Engineer: The target is a CENP-V/GFA domain-containing protein from Pseudomonadota, possibly just one domain of it.

Its sequence is: MTAKYTGQCLCGEIRYSVDVEPLFAGNCHCKDCQRSSGSAYIPAMLFPEQNVEVSGKAKYFETTADSGKTHSRGFCPNCGSQLFAKFGNFPGMLGIKAGTLDETSLYAPKLDFHVASAAGWDFMDPQLPKKQGAAQG

The starting design, an 87-residue minibinder, is: NPDYYLLMYDLLMKMYQQVLEIREEEGEHDYQKIYELMMEAKRIMEENEGDKEKAFEKLKELFKKNGYSLEIQYDDGNLRVRVRRLN

The two are predicted to dock like this:
Amino acid sequence: MTAKYTGQCLCGEIRYSVDVEPLFAGNCHCKDCQRSSGSAYIPAMLFPEQNVEVSGKAKYFETTADSGKTHSRGFCPNCGSQLFAKFGNFPGMLGIKAGTLDETSLYAPKLDFHVASAAGWDFMDPQLPKKQGAAQG
Amino acid sequence: NPDYYLLMYDLLMKMYQQVLEIREEEGEHDYQKIYELMMEAKRIMEENEGDKEKAFEKLKELFKKNGYSLEIQYDDGNLRVRVRRLN
């Protein structure tokens, strides 16, 4: 049975629902994730975009890596909550930030990545596998 | 086993990228089919934790059923993956 993930921004103007399991779930500790969230890391799930129903309109902020790959971060323009990510190297997939879930216990991360960039005060579950850089390679 | 999950996600992402590249060269933009293939691959890896050779053989069978050949080399923590269209 496929779990249903639902969530929203702080003000409730942006809401989403997803009826499939994520391909990936993990914590990103990179510096961009720290700056964009104001936190130690981003808890992220990766879903096929076709399966994500969104009401309300997120605004996106795009960055481009030196490699030419894009990364867009979606947020609520009314309340500032960050909900989504899109990756140029994973078209058709949508990242959802697990702090926006209505039921946060559904978030089941499988690794910590970019841990080489982690803040000194960042506490991590020692049982999760650690990747110094990106989730792959 | 944390090393197995690192291998699994590294392998899944490499297979995703190569299938995506093949399908984009073919003019195909149905990303849902790539997702479905990768979720089945993930299930195979999870069901065969502790037996990498069996997992890899089942992945090759899965890809063949979907019209791809899959080559996997995993030596000393170095993973190399090649996917090709069988048609």
């Amino acid at each position: 049975m496929t779990a249903k993930y639902t969530g929203q921004c702080l003000c409730g103007e942006i809401r989403y629902s997803v009826d499939v399991e994520p391909l990936f779930a993990g914590n990103c500790h990179c510096k961009d994730c720290q700056r964009s969230s104001g936190s130690a890391y981003i808890p992220a799930m990766l879903f096929p975009e076709q399966n994500v129903e969104v009401s309300g309109k997120a605004k996106y902020f795009e960055t481009t890596a030196d490699s030419g790959k894009t990364h867009s971060r979606g947020f609520c323009p009314n309340c500032g909550s960050q909900l989504f990510a899109k990756f140029g190297n994973f078209p058709g997939m949508l990242g959802i930030k697990a702090g926006t879930l209505d039921e946060t216990s559904l978030y089941a991360p499988k690794l910590d990545f970019h841990v080489a960039s982690a803040a000194g005060w960042d506490f991590m579950d020692p049982q999760l596998p650690k990747k110094q850089g990106a989730a792959q390679g | 086993n944390p090393d197995y999950y690192l291998l699994m996600y590294d392998l899944l992402m490499k297979m995703y990228q190569q299938v995506l590249e093949i399908r984009e060269e073919e003019g195909e933009h149905d990303y849902q089919k790539i997702y479905e293939l990768m979720m089945e691959a993930k299930r195979i890896m999870e069901e065969n934790e502790g037996d990498k050779e069996k997992a890899f053989e089942k992945l090759k069978e899965l890809f063949k059923k979907n019209g791809y050949s899959l080559e996997i080399q995993y030596d000393d923590g170095n993973l190399r993956v090649r996917v090709r269209r069988l048609n």

What does the site look like?

Analyst: It is largely nonpolar. Target strand residues L23, F24, P48 and M93 are joined by loops carrying F90, P91, K110, P129 and Q136, and the binder meets them with helices 1 and 2. All the structures and binding effects here are computed predictions, not measurements.

Engineer: What does D10→E do in binder helix 1?

Analyst: It is expected to make little difference, so D10 stays. Aspartate rests against target Q136 and hydrogen-bonds to the G137 backbone. Glutamate keeps the charge but only grazes that loop, which suggests the bond contributes little.

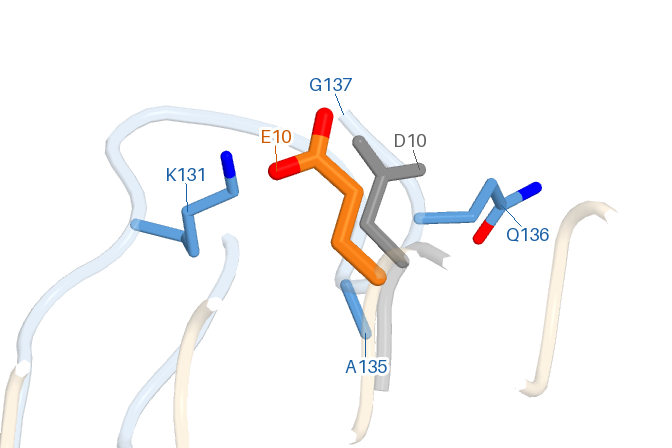
D10→E beside target K131, A135, Q136 and G137, with the old side chain gray, the new one orange and target residues blue. In every panel, a dashed line is a polar contact in that particular model; some don't hold up in repeat predictions, and the text doesn't count them.

Engineer: How about Y31→K with Y35→H in helix 2?

Analyst: The pair is expected to hurt and is dropped. Lysine keeps Y31's contact with target P91 but loses G92. Histidine gives up Y35's contacts with target V20, L23 and the E21 backbone, turning toward P91, G92 and M93. Losing two broad rings on a nonpolar surface may be the cost, though neither mutation is isolated.

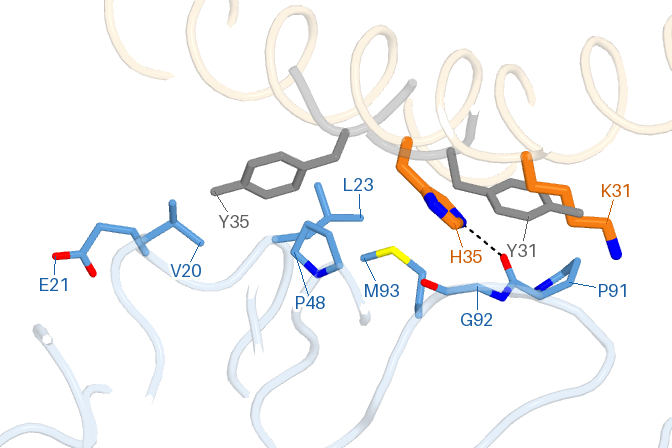
Y31→K and Y35→H among target V20, E21, L23, P48, P91, G92 and M93.

Engineer: And K42→Q, further along helix 2?

Analyst: This one is expected to help, and it enters the working design. Lysine hydrogen-bonds to the target L23 backbone, whereas glutamine only brushes L23 here. Binder Q32 gains contact with target Q50, while binder Y16 loses P91 and M93. These exchanges don't clearly explain the gain.

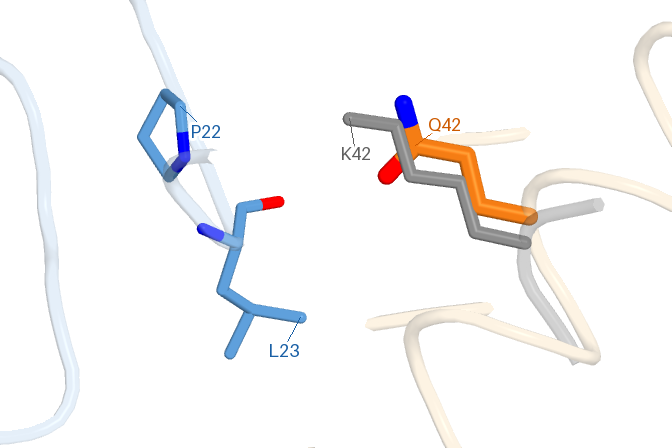
K42→Q near target P22 and L23.

Engineer: What happens with Y9→I in helix 1?

Analyst: Predicted binding holds level, and Y9 remains. Tyrosine lies against target F24, K110 and L111, while the smaller isoleucine reaches only the latter two. Nonpolar contact with those may be enough.

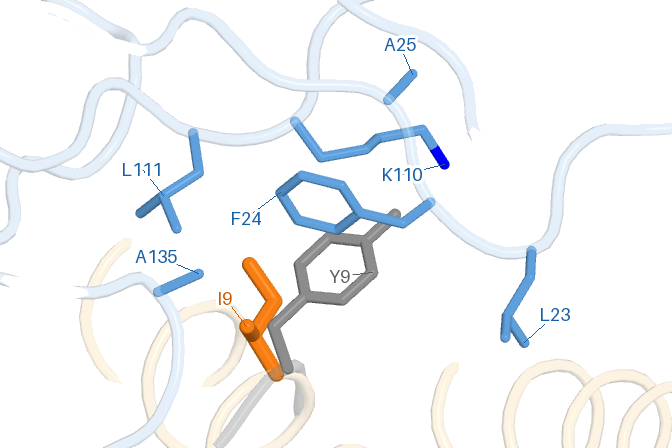
Y9→I with target F24, K110 and L111.

Engineer: What about Y35→W in helix 2?

Analyst: It is expected to hurt badly, so tyrosine stays. Tryptophan keeps target V20 and P48 and adds M93, but loses L23 and the hydrogen bond to the E21 backbone. The larger ring, which lacks a hydroxyl, probably cannot reproduce tyrosine's fit.

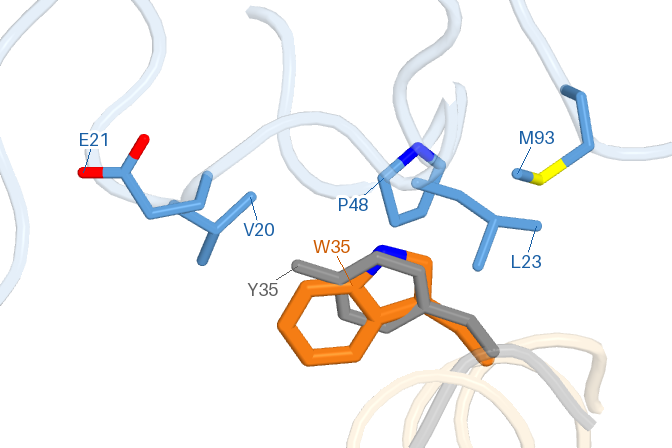
Y35→W among target V20, E21, L23, P48 and M93.

Engineer: And L6→Y, early in helix 1?

Analyst: This mutation is expected to hurt a great deal and is discarded. Leucine sits against target P129 and K131, but tyrosine retains only K131. Binder M13 also loses target Q136. A compact aliphatic side chain seems to fit beside the proline better than a long, rigid aromatic one.

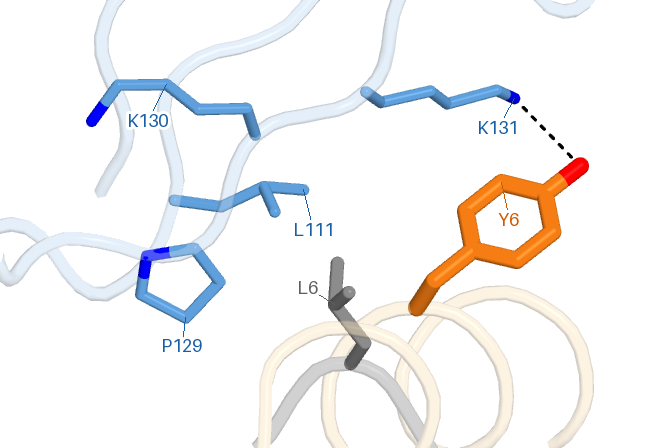
L6→Y near target L111, P129, K130 and K131.

Engineer: How does M13→F fare, midway along helix 1?

Analyst: Phenylalanine is expected to help, and it joins Q42 in the working design. It preserves methionine's contacts with target F24, F90 and Q136 and adds A135. A rigid ring plausibly fills the space by the two target phenylalanines better than flexible methionine.

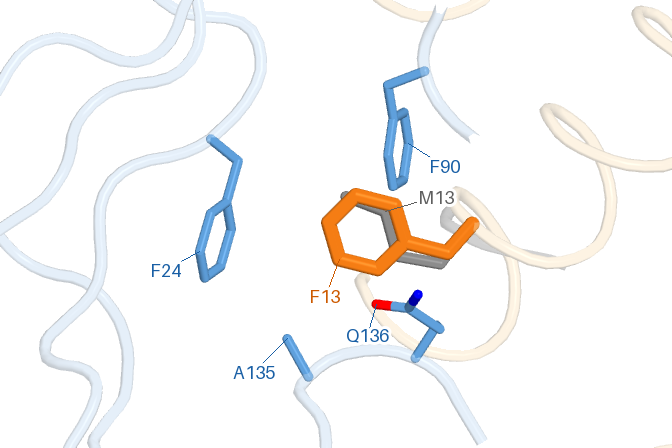
M13→F with target F24, F90, A135 and Q136.

Engineer: What of D10→Q in helix 1 with Q32→H in helix 2?

Analyst: No real change is expected, and neither is kept. Q10 loses aspartate's bond to the target G137 backbone. H32 preserves glutamine's contact with target P48 and hydrogen bond to N51, and adds Q50. Both mutations may be tolerated, or their effects may cancel.

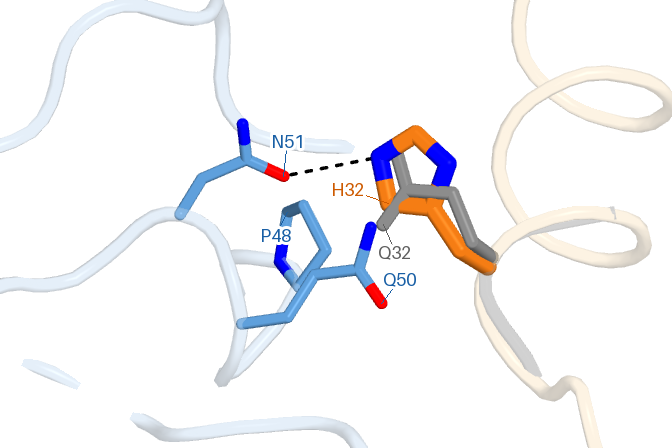
Q32→H beside target P48, Q50 and N51.

Engineer: And L20→V in helix 1 with Y31→L in helix 2?

Analyst: Together they are expected to hurt, so the working design stands. Valine still touches target P91, as L20 does. L31 keeps target G92 and bonds to Q50 through its own backbone, but loses P91. Binder Y16 and Y35 also lose target L23. Thinner nonpolar coverage may be responsible, but this trial cannot divide the blame.

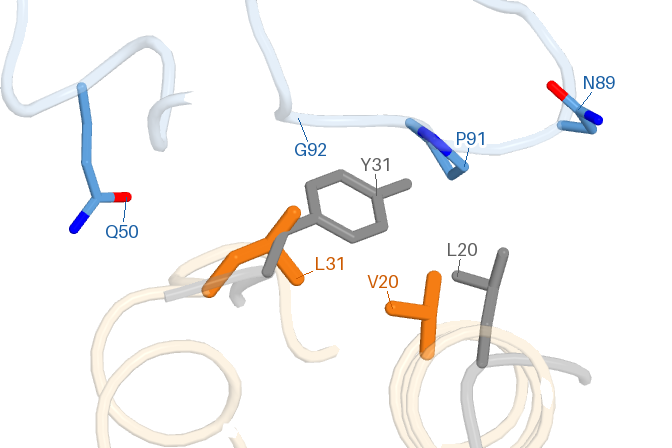
L20→V and Y31→L near target Q50, N89, P91 and G92.

Engineer: What do Y5→T and L12→I do in helix 1?

Analyst: They are expected to help, and both carry forward. Threonine settles against target P129, which tyrosine only skims. I12 lightly touches target L23, whereas L12 has no lasting target contact. A smaller residue may sit better by the proline, but the credit belongs to the pair.

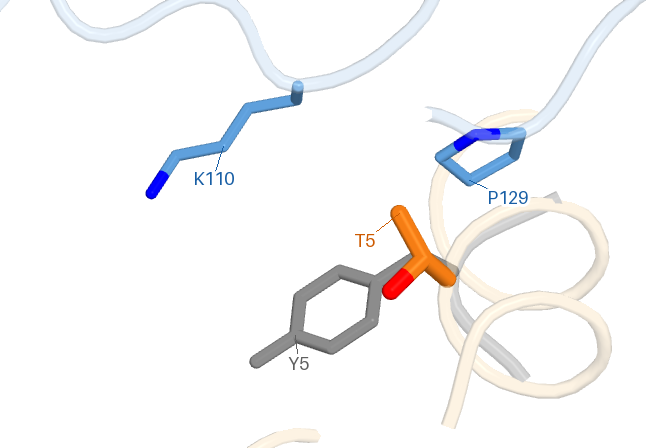
Y5→T with target K110 and P129.

Engineer: How about M39→F in helix 2?

Analyst: That is expected to hurt, and methionine stays. M39 lies against target L23, while phenylalanine meets E21 instead. Binder Q42, which by now bonds to the L23 backbone in the working design, loses that bond. Trading a leucine neighbor for a glutamate probably suits a nonpolar side chain poorly.

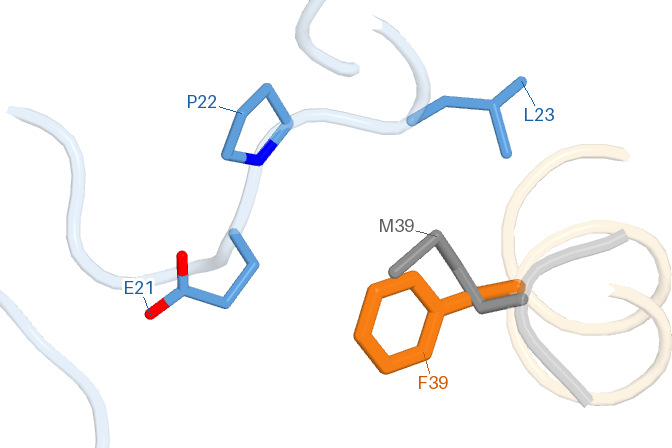
M39→F beside target E21, P22 and L23.

Engineer: And Y31→I with Q42→E, both in helix 2?

Analyst: The expected effect is about neutral, so neither is adopted. Isoleucine keeps target G92 and exchanges P91 for P48 and M93. Glutamate loses Q42's bond to the target L23 backbone and finds no steady partner. The new nonpolar contacts may offset those losses.

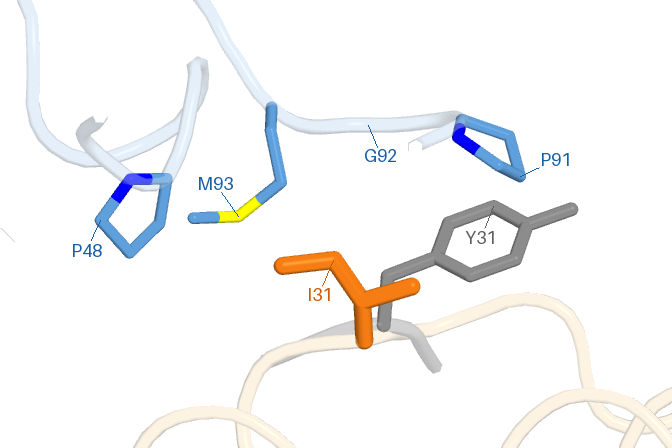
Y31→I among target P48, P91, G92 and M93.

Engineer: What does M39→Y do in the same helix?

Analyst: Tyrosine is expected to hurt severely and is rejected. It keeps methionine's contact with target L23, adds P48 and bonds to the E21 backbone. However, binder Y35 loses its own bond to E21, and binder Q32 loses its bond to target N51. The ring may disturb its neighbors, so extra contacts at one position need not improve the whole.

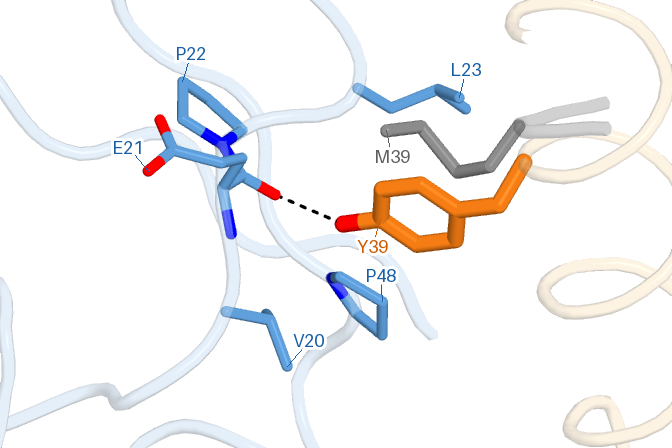
M39→Y with target V20, E21, P22, L23 and P48.

Engineer: What about T5→I in helix 1 with Y31→L in helix 2?

Analyst: This combination is expected to hurt and is set aside. Isoleucine touches target P129, as threonine does, while leucine again keeps G92 but loses P91. Y31→L now appears in two unfavorable pairs, making it the likelier cause, though it is not tested alone.

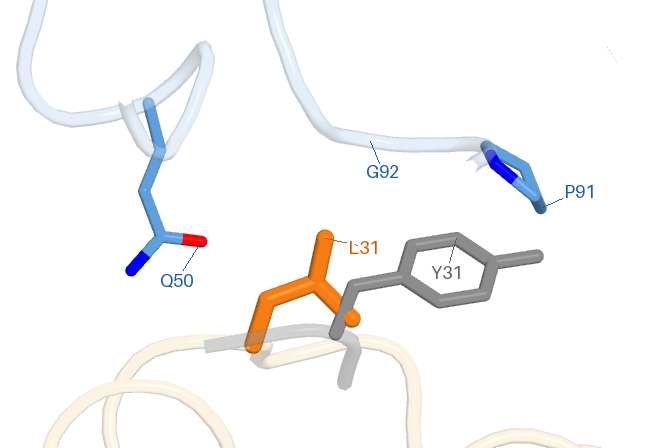
Y31→L near target Q50, P91 and G92.

Engineer: And E24→Y, late in helix 1?

Analyst: It is expected to hurt, so E24 remains. Glutamate only grazes target P91, and tyrosine makes no persistent target contact. The contacts don't account for this result.

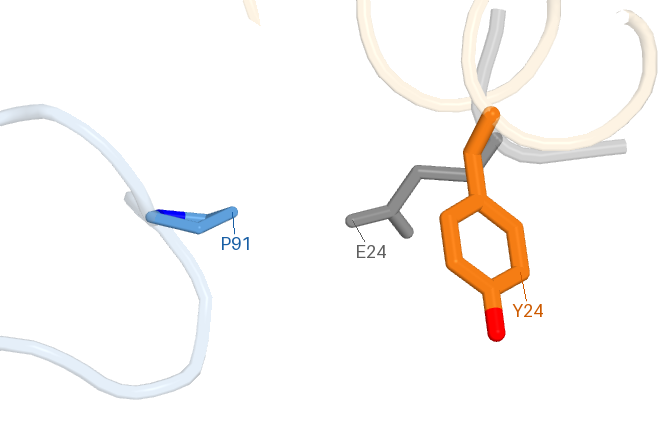
E24→Y with target P91.

Engineer: What does L20→V in helix 1 do by itself?

Analyst: Binding is expected to stay about the same, and leucine is retained. Either side chain rests on target P91, so the shorter one appears sufficient. That points further toward Y31→L as the trouble in their earlier pairing, although the working design has changed since.

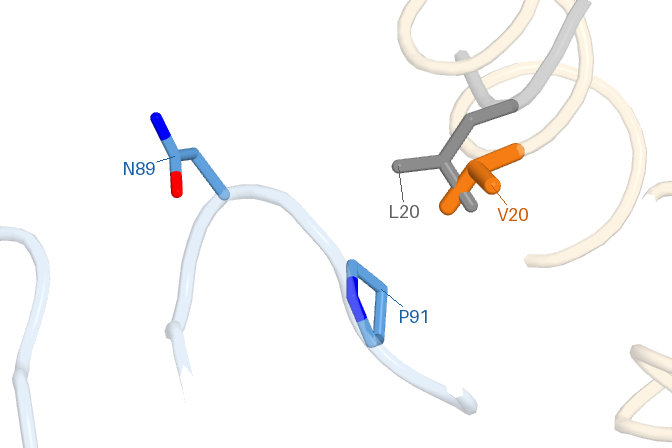
L20→V beside target N89 and P91.

Engineer: Which design comes out best overall?

Analyst: The one carrying Y5→T, L12→I, M13→F and K42→Q. Together these are expected to help greatly relative to the start, and the interface is predicted with confidence.

Its sequence is: NPDYTLLMYDLIFKMYQQVLEIREEEGEHDYQKIYELMMEAQRIMEENEGDKEKAFEKLKELFKKNGYSLEIQYDDGNLRVRVRRLN

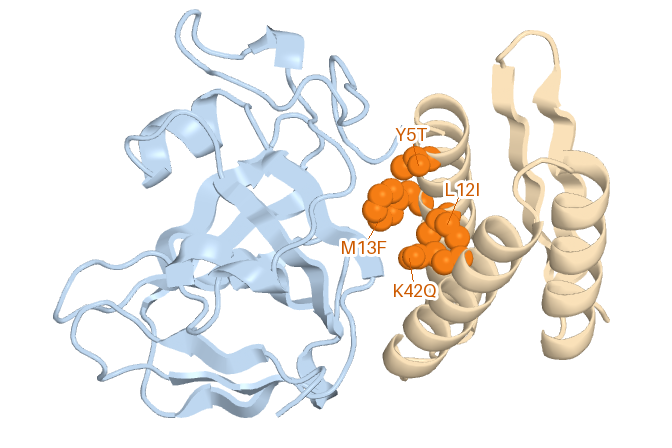
The final complex, with the target pale blue, the binder pale orange and side chains that differ from the start as orange spheres.

Engineer: So what does this target want from a binder?

Analyst: The predictions favor nonpolar side chains sized to each patch. On helix 1, that means compact L6 against target P129 and K131, and aromatic F13 against F24 and F90, with binder Y16 covering target L23 and F90. T5 and I12 are favored as a pair, while positions 9 and 20 tolerate smaller nonpolar residues.

On helix 2, they favor Y31 over target P91 and G92, flexible M39 on L23, and Y35, which spans V20, L23 and P48 while bonding to the E21 backbone. Glutamine is preferred to lysine at 42, and binder Q17 and Q32 add hydrogen bonds to the target N89 backbone and N51.

They argue against tyrosine at binder positions 6 and 24, tryptophan at 35, phenylalanine or tyrosine at 39, K31 paired with H35, and probably leucine at 31. Added bulk looks favorable where it preserves existing contacts and extends them, as F13 does.